# Side-chain changes in a nanobody directed at a histidine kinase

The target was a histidine kinase from Verrucomicrobiota, possibly a single domain of it.

Target sequence: MEKKEAIDQIMSHCRDIASKVTSLHQLSPKLNDPAAHGEIIKALFELTKNVEVVKKQVMKSQKRDESPEM

Starting nanobody, numbered sequentially along the chain: QVQLQESGGGLVQAGGSLRLSCAASGSSRIPDGMGWYRQAPGKQRELVAVIILGSIIQADSVKGRFTISRDNAKNTVYLQMDSLRPEDTAVYYCNAFLSGEPPKQYWGQGTQVTVSS

Here is the predicted structure of the unmutated complex.
Amino acid sequence: MEKKEAIDQIMSHCRDIASKVTSLHQLSPKLNDPAAHGEIIKALFELTKNVEVVKKQVMKSQKRDESPEM
Amino acid sequence: QVQLQESGGGLVQAGGSLRLSCAASGSSRIPDGMGWYRQAPGKQRELVAVIILGSIIQADSVKGRFTISRDNAKNTVYLQMDSLRPEDTAVYYCNAFLSGEPPKQYWGQGTQVTVSS
Repeated sequence: MEKKEAIDQIMSHCRDIASKVTSLHQLSPKLNDPAAHGEIIKALFELTKNVEVVKKQVMKSQKRDESPEM
Repeated sequence: QVQLQESGGGLVQAGGSLRLSCAASGSSRIPDGMGWYRQAPGKQRELVAVIILGSIIQADSVKGRFTISRDNAKNTVYLQMDSLRPEDTAVYYCNAFLSGEPPKQYWGQGTQVTVSS
């Protein structure tokens, strides 16, 4: 697998995770448990933040390949 | 402590538009996430849209109608609400999230949005 293809697949999986996070946000209130709902919201925000970190590292790696050597 | 001040709610006819704003103050740094939840009478608070770093998480029921944006210089999040429907009637709450150990979450007092048929 080439690096470009791996980057595309990582980004695709990151989008799928974001879609599932949206679904979890929408299901959480159906527990009818405000304490659990509050904790789940915090955890989902941490998940989303960490997915953004993955995406950032992938883009940094791609930019290093494209930058002139100093 | 982070303090959140919402504005922009009100009464509007179906098909109309409103823009909500929420300014954050008292934070030592820009929150990692900001956004909006809403609560209709007799229902639990539900997601509308949030921006976390560069990612937008948005409820399916508002896709294509609501647009979330953020101005980091003003530490403010906006919700542009177009094509409003009576079922969008709710108190809209601003939310701010700071990642950490422990993570911290703050809520505004809410702004009423009422959409008449």

All structures and binding effects here are model predictions, and experiments might show otherwise.

## Mutant 1

Ile57Asp with Ser99Tyr merits attention because it greatly impaired predicted binding. In the binder's CDR2 loop, Ile57 had packed against target Ala18, Val21, Thr22 and Thr48, while Ser99 in CDR3 had hydrogen-bonded to target Glu46. Burying a carboxylate in that largely nonpolar patch was probably costly, although the mutant could not be docked reliably and either change might have been responsible. The starting sequence remained the working design.

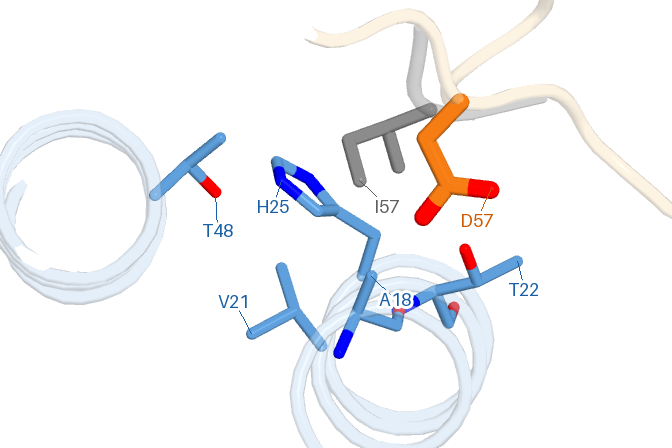
Ile57Asp overlaid on the earlier pose near target Ala18, Val21, Thr22 and Thr48, with the old side chain gray, the new one orange and target residues blue. Throughout, dashed lines are the polar contacts of just the one model drawn; the description keeps to bonds found in a majority of the models.

## Mutant 2

Ile52His, Ser55Tyr and Pro103Lys, placed in the working design, shifted predicted binding unfavorably. Binder Ile52 had rested on target Phe45, Thr48 and Lys49, Ser55 had hydrogen-bonded to target Glu52, and Pro103 had touched target Glu46. The two new CDR2 rings may have crowded the helix, but no dependable structure emerged to show this.

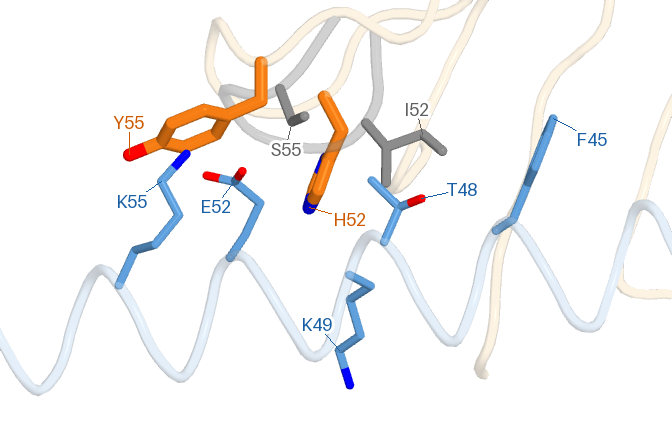
Ser55Tyr and Ile52His overlaid on the earlier pose beside target Phe45, Thr48, Lys49 and Glu52.

## Mutant 3

Leu53Lys, Ala59His and Asn95Trp together lowered the computed affinity, leaving the pose uncertain. Binder Leu53 had lain against target Lys49 and Glu52, so a lysine there risked repulsion as well as attraction. Binder Ala59 had only grazed the target, while Asn95 had packed on target Phe45, where tryptophan may have lacked room.

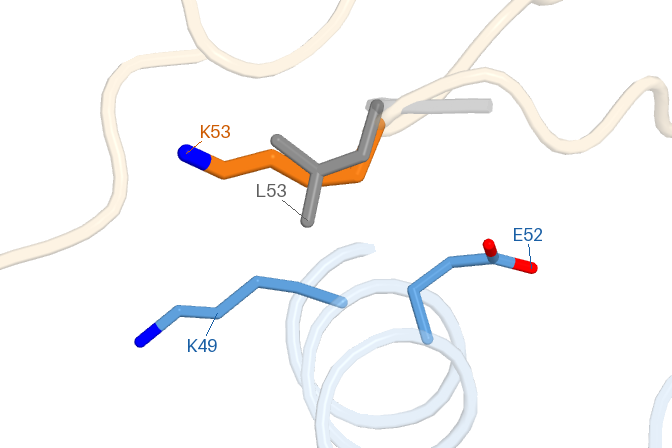
Leu53Lys overlaid on the earlier pose near target Lys49 and Glu52.

## Mutant 4

Following Phe97Tyr, the modelled complex was about equally stable. The new CDR3 ring still packed on target Phe45 and Glu46 and added a hydrogen bond to Glu46, but binder Pro103 lost its contact with that glutamate. Gain and loss may have cancelled, and the working design kept Phe97.

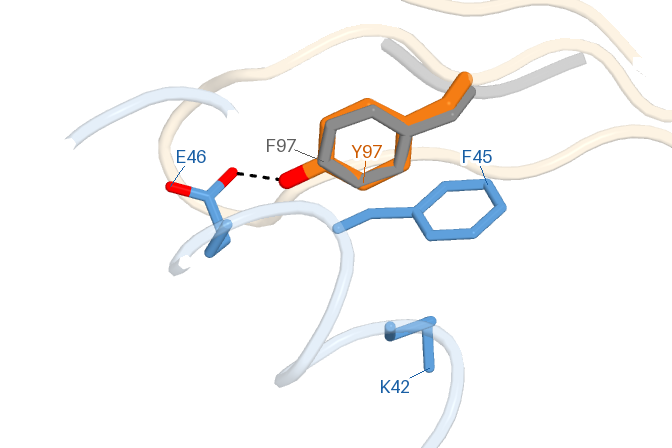
Phe97Tyr beside target Lys42, Phe45 and Glu46.

## Mutant 5

Val50Ser, Ala59Pro and Phe97Trp were of interest because together they impaired predicted binding. Binder Val50 and Phe97 had both covered target Phe45. Serine offered less nonpolar surface, tryptophan needed more space, and proline could have strained the CDR2 backbone. Without a reliable pose, these explanations could not be separated.

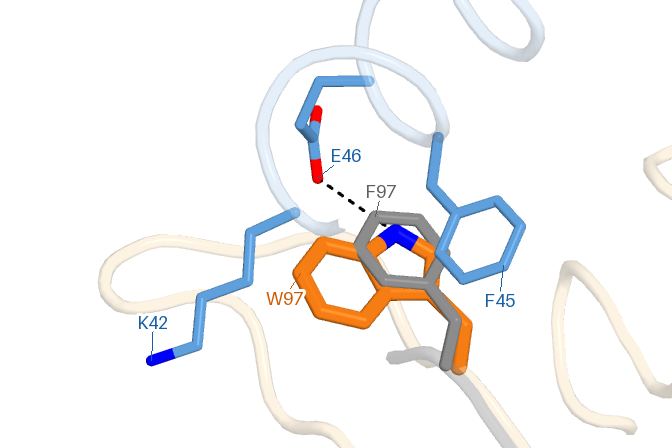
Phe97Trp near target Lys42, Phe45 and Glu46.

## Mutant 6

Introducing Leu53Phe, Gln58Ser and Phe97Arg moved predicted binding in the wrong direction, and the binder's placement became doubtful. Binder Gln58 had scarcely reached target Thr22, whereas Leu53 and Phe97 had packed directly on the target. Arginine might have paired with target Glu46, but it removed the ring that lay against target Phe45.

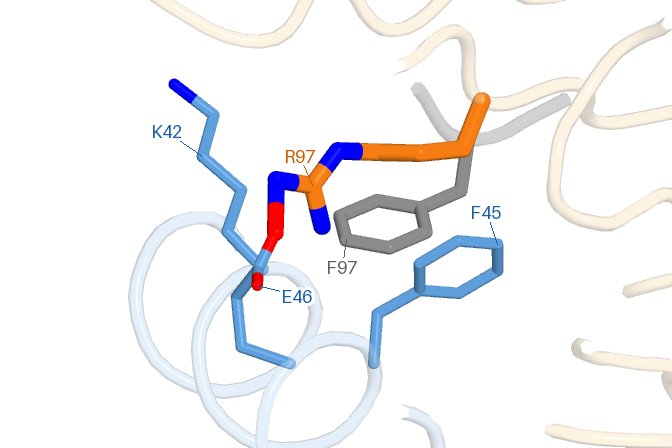
Phe97Arg near target Lys42, Phe45 and Glu46.

## Mutant 7

The effect of Ser55Arg, Phe97Tyr and Gly100Arg was to lower computed affinity, with no settled pose. Since Phe97Tyr alone had been neutral, suspicion fell on the arginines. Both replaced small binder residues that made short-range hydrogen bonds, Ser55 to target Glu52 and the Gly100 backbone to target Glu46. Complementary charge may not have made up for the bulk.

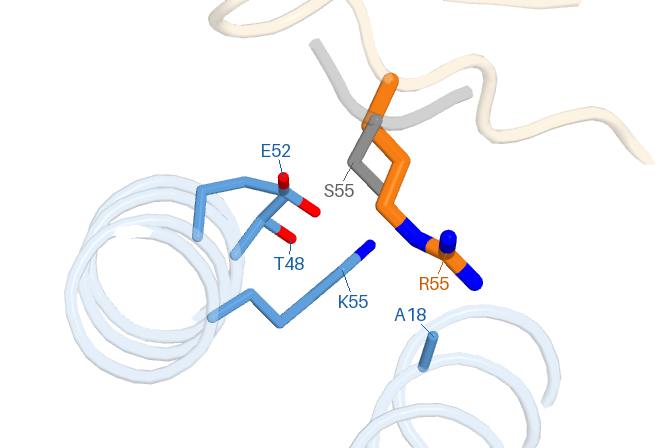
Ser55Arg near target Thr48, Glu52 and Lys55.

## Mutant 8

After Ile52Thr, the complex was predicted to be less stable and could not be modelled with confidence. This single change shortened the side chain that had packed on target Phe45, Thr48 and Lys49 and introduced a hydroxyl. The likely cost was poorer nonpolar packing, through smaller size, greater polarity or both.

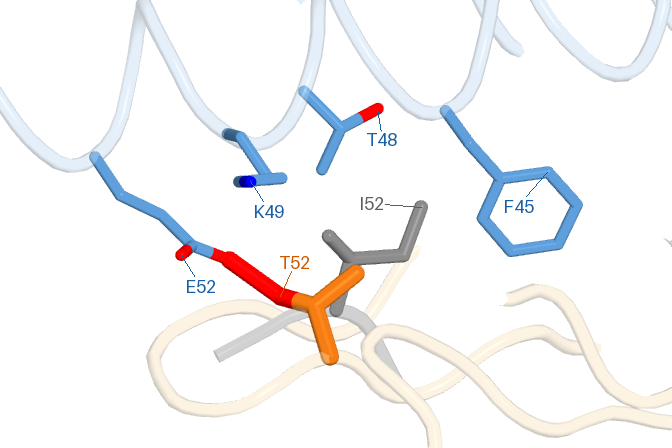
Ile52Thr beside target Phe45, Thr48 and Lys49.

## Mutant 9

Ile52Val with Ser55Thr deserves a look because it improved predicted binding. Binder Val52 kept isoleucine's contacts with target Phe45, Thr48 and Lys49. Valine is about the size of threonine, which suggested that polarity had been the problem in mutant 8. Binder Thr55 retained the hydrogen bond to target Glu52, added a backbone hydrogen bond to it and gained packing on target Thr48. Neither change was tested alone, and both entered the working design.

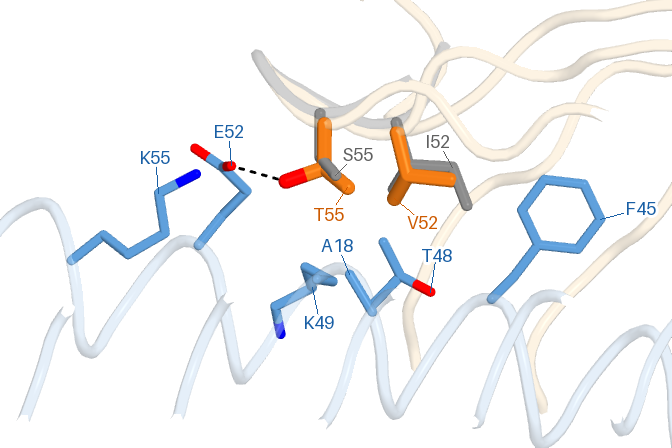
Ile52Val and Ser55Thr against target Phe45, Thr48, Lys49 and Glu52.

## Mutant 10

In the new working design, Thr55Arg, Ser99Thr and Gly100Asp shifted predicted binding sharply for the worse, leaving no trustworthy pose. Arginine displaced the compact threonine that had fitted against target Thr48 and Glu52. Binder Ser99 had hydrogen-bonded to target Glu46 and Lys49, and aspartate at the neighboring position may have repelled that glutamate.

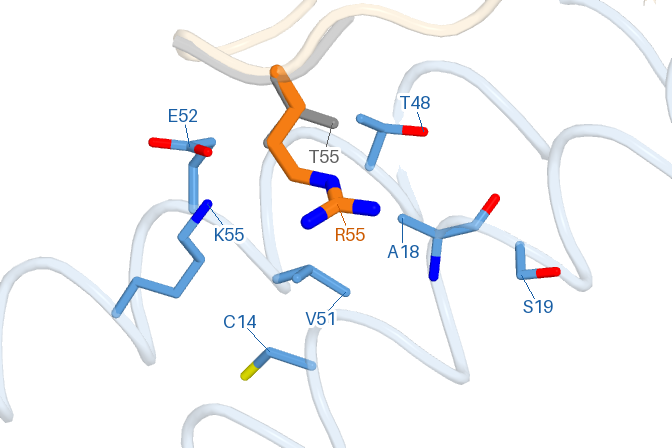
Thr55Arg overlaid on the earlier pose near target Thr48, Glu52 and Lys55.

## Mutant 11

Gly33Arg, Gly54Glu and Ile57Leu greatly lowered the computed affinity. Binder Gly33, in CDR1, and Gly54 had only brushed target Phe45 and Glu52, respectively, so long side chains might have met obstacles there. Leucine's different branching might also have fitted the patch around target Val21 poorly. The pose was too uncertain to assign a cause.

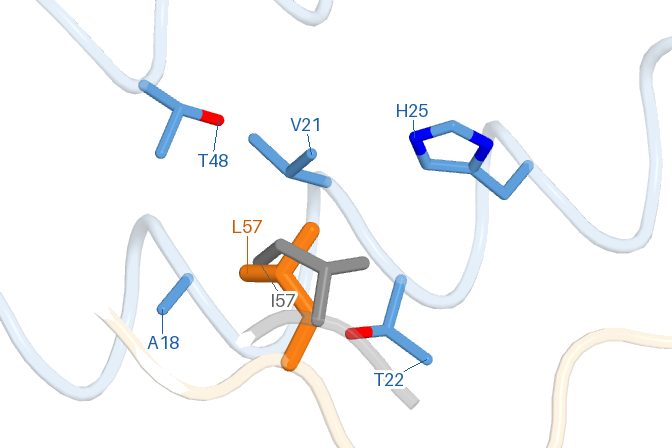
Ile57Leu near target Ala18, Val21, Thr22 and Thr48.

## Mutant 12

Following Gly33Ser, Leu53Met and Phe97Asp, the modelled complex was less stable and its geometry unresolved. Binder Phe97 had been lying against target Lys42, Phe45 and Glu46. Aspartate removed that ring and brought negative charge near the glutamate, a plausible liability, although the two milder changes could have contributed.

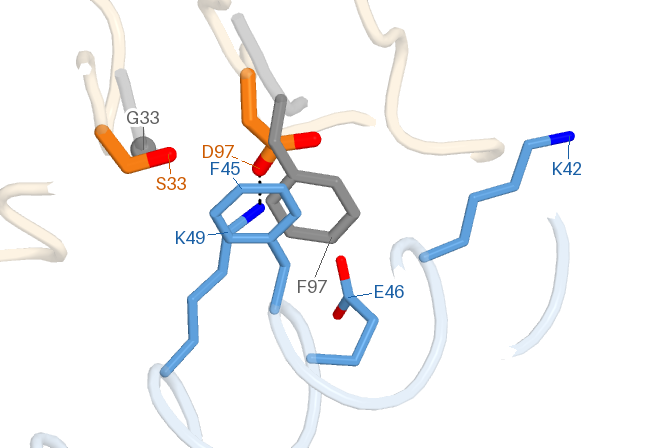
Phe97Asp and Gly33Ser near target Lys42, Phe45, Glu46 and Lys49.

## Mutant 13

Gly54Tyr was instructive because it hardly moved predicted binding. Like the glycine, the tyrosine made only glancing contact with target Glu52. This CDR2 position apparently had room for a ring but offered it little to pack against, and the change was not kept.

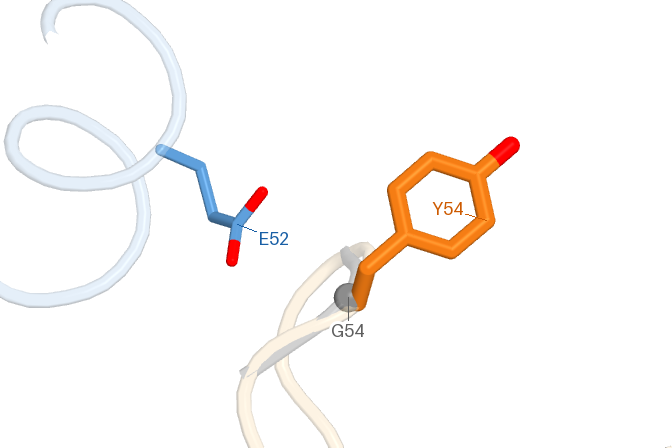
Gly54Tyr near target Glu52.

## Mutant 14

Val50Phe and Gly100Asn, added to the working design, made predicted binding much less favorable. Binder Val50 already touched target Phe45, so a larger residue may have collided with it. Asparagine could also have disturbed the loop that presented the Gly100 backbone to target Glu46. No credible pose was available to check either idea.

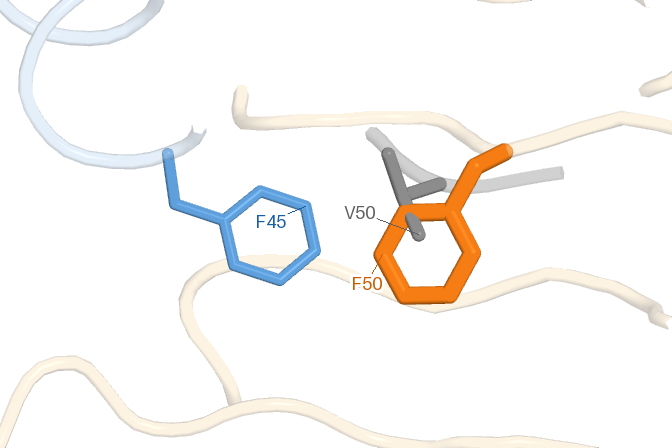
Val50Phe beside target Phe45.

## Mutant 15

Together, Val52Asp, Ile57Tyr and Ser99His sharply reduced the computed affinity and left the binding mode undefined. Aspartate put a charge against target Phe45, where even threonine had fared poorly. The new rings replaced binder Ile57, which had packed around target Val21, and Ser99, which had hydrogen-bonded to target Glu46 and Lys49. Any of the three could have disrupted the fit.

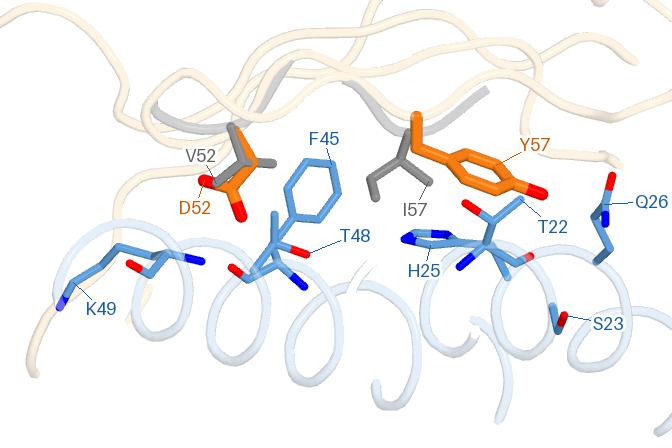
Ile57Tyr and Val52Asp overlaid on the earlier pose near target Thr22, His25, Phe45 and Lys49.

## Mutant 16

With Gln105Leu, the complex was predicted to be far more stable. In CDR3, glutamine had packed only on target Lys42. Leucine kept that contact and also reached target Ile41 and Phe45, neighbors on the same helical face. Covering these nonpolar side chains with hydrocarbon probably explained the gain, which belonged to this change alone. Leu105 joined the working design.

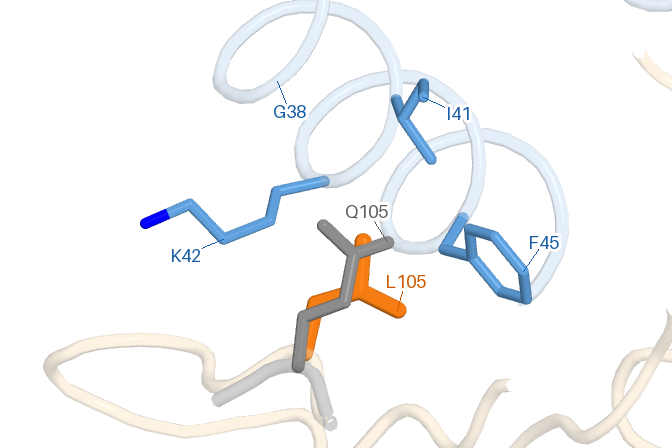
Gln105Leu against target Ile41, Lys42 and Phe45.

## Mutant 17

Gly54Glu, Ser99Gly and Glu101Arg were notable because together they improved predicted binding. The changed residues' own contacts did not explain this. Binder Glu54 sat close to the like charge of target Glu52, Gly99 gave up serine's hydrogen bond to target Glu46, and position 101 made no lasting contact before or after.

Elsewhere, binder Asp32 gained packing and a salt bridge with target Lys49, while Ile57 lost contact with target Thr48. A small loop rearrangement may therefore have been responsible. All three changes were kept, and the tolerance of Glu54 here suggested that the other changes had hurt mutant 11.

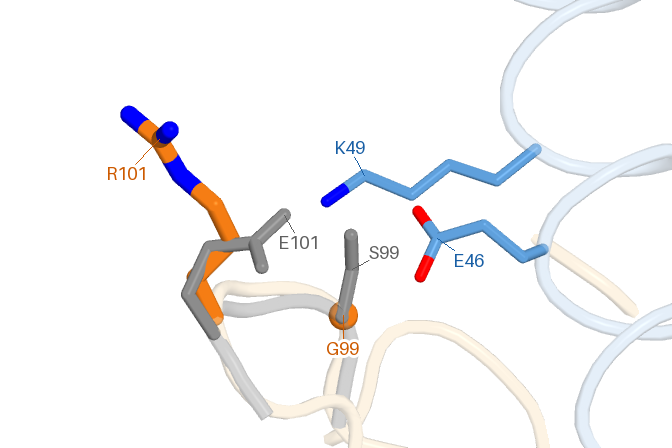
Ser99Gly and Glu101Arg, shown with target Glu46 and Lys49.

## The resulting design

Mutant 17 was the best overall, carrying Ile52Val, Gly54Glu, Ser55Thr, Ser99Gly, Glu101Arg and Gln105Leu. Its predicted binding was far better than that of the starting nanobody, although confidence in the modelled interface was only moderate.

Final sequence: QVQLQESGGGLVQAGGSLRLSCAASGSSRIPDGMGWYRQAPGKQRELVAVIVLETIIQADSVKGRFTISRDNAKNTVYLQMDSLRPEDTAVYYCNAFLGGRPPKLYWGQGTQVTVSS

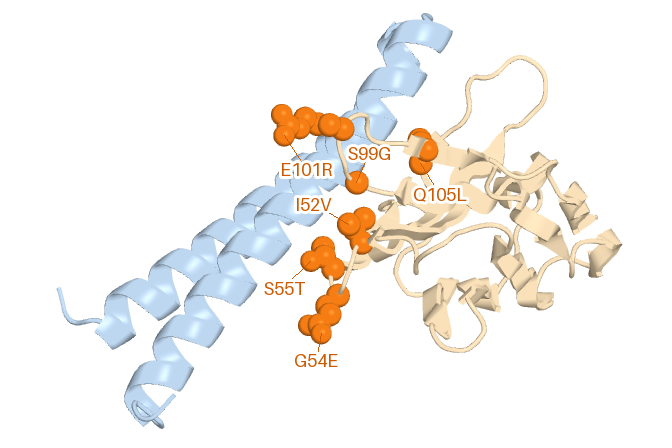
The final complex, with the target pale blue, the binder pale orange and side chains that differ from the start as orange spheres.

## What the predictions favored

The interface centered on target Phe45, surrounded by binder Val50, Val52, Asn95, Phe97 and Leu105. The predictions favored compact aliphatic residues at 50 and 52, phenylalanine or tyrosine at 97 and, most clearly, leucine at 105, which also covered target Ile41. Binder Ile57 supplied a second nonpolar contact at target Ala18, Val21 and Thr22, and every mutant that replaced it fared much worse.

Polar contacts bordered this core. The favored design had a small hydroxyl residue, Thr55, against target Glu52, and Asp32 paired with target Lys49. Its framework residues Tyr37, Arg45 and Asp60, which were never varied, hydrogen-bonded to target His25, His37 and Gln26, respectively.

The predictions argued against polar residues at binder position 52, charge at 57 or 97, large side chains at 50 or 55, and replacing Gly100. Apart from Ile52Thr, those warnings rested on mutants with several changes and were correspondingly tentative.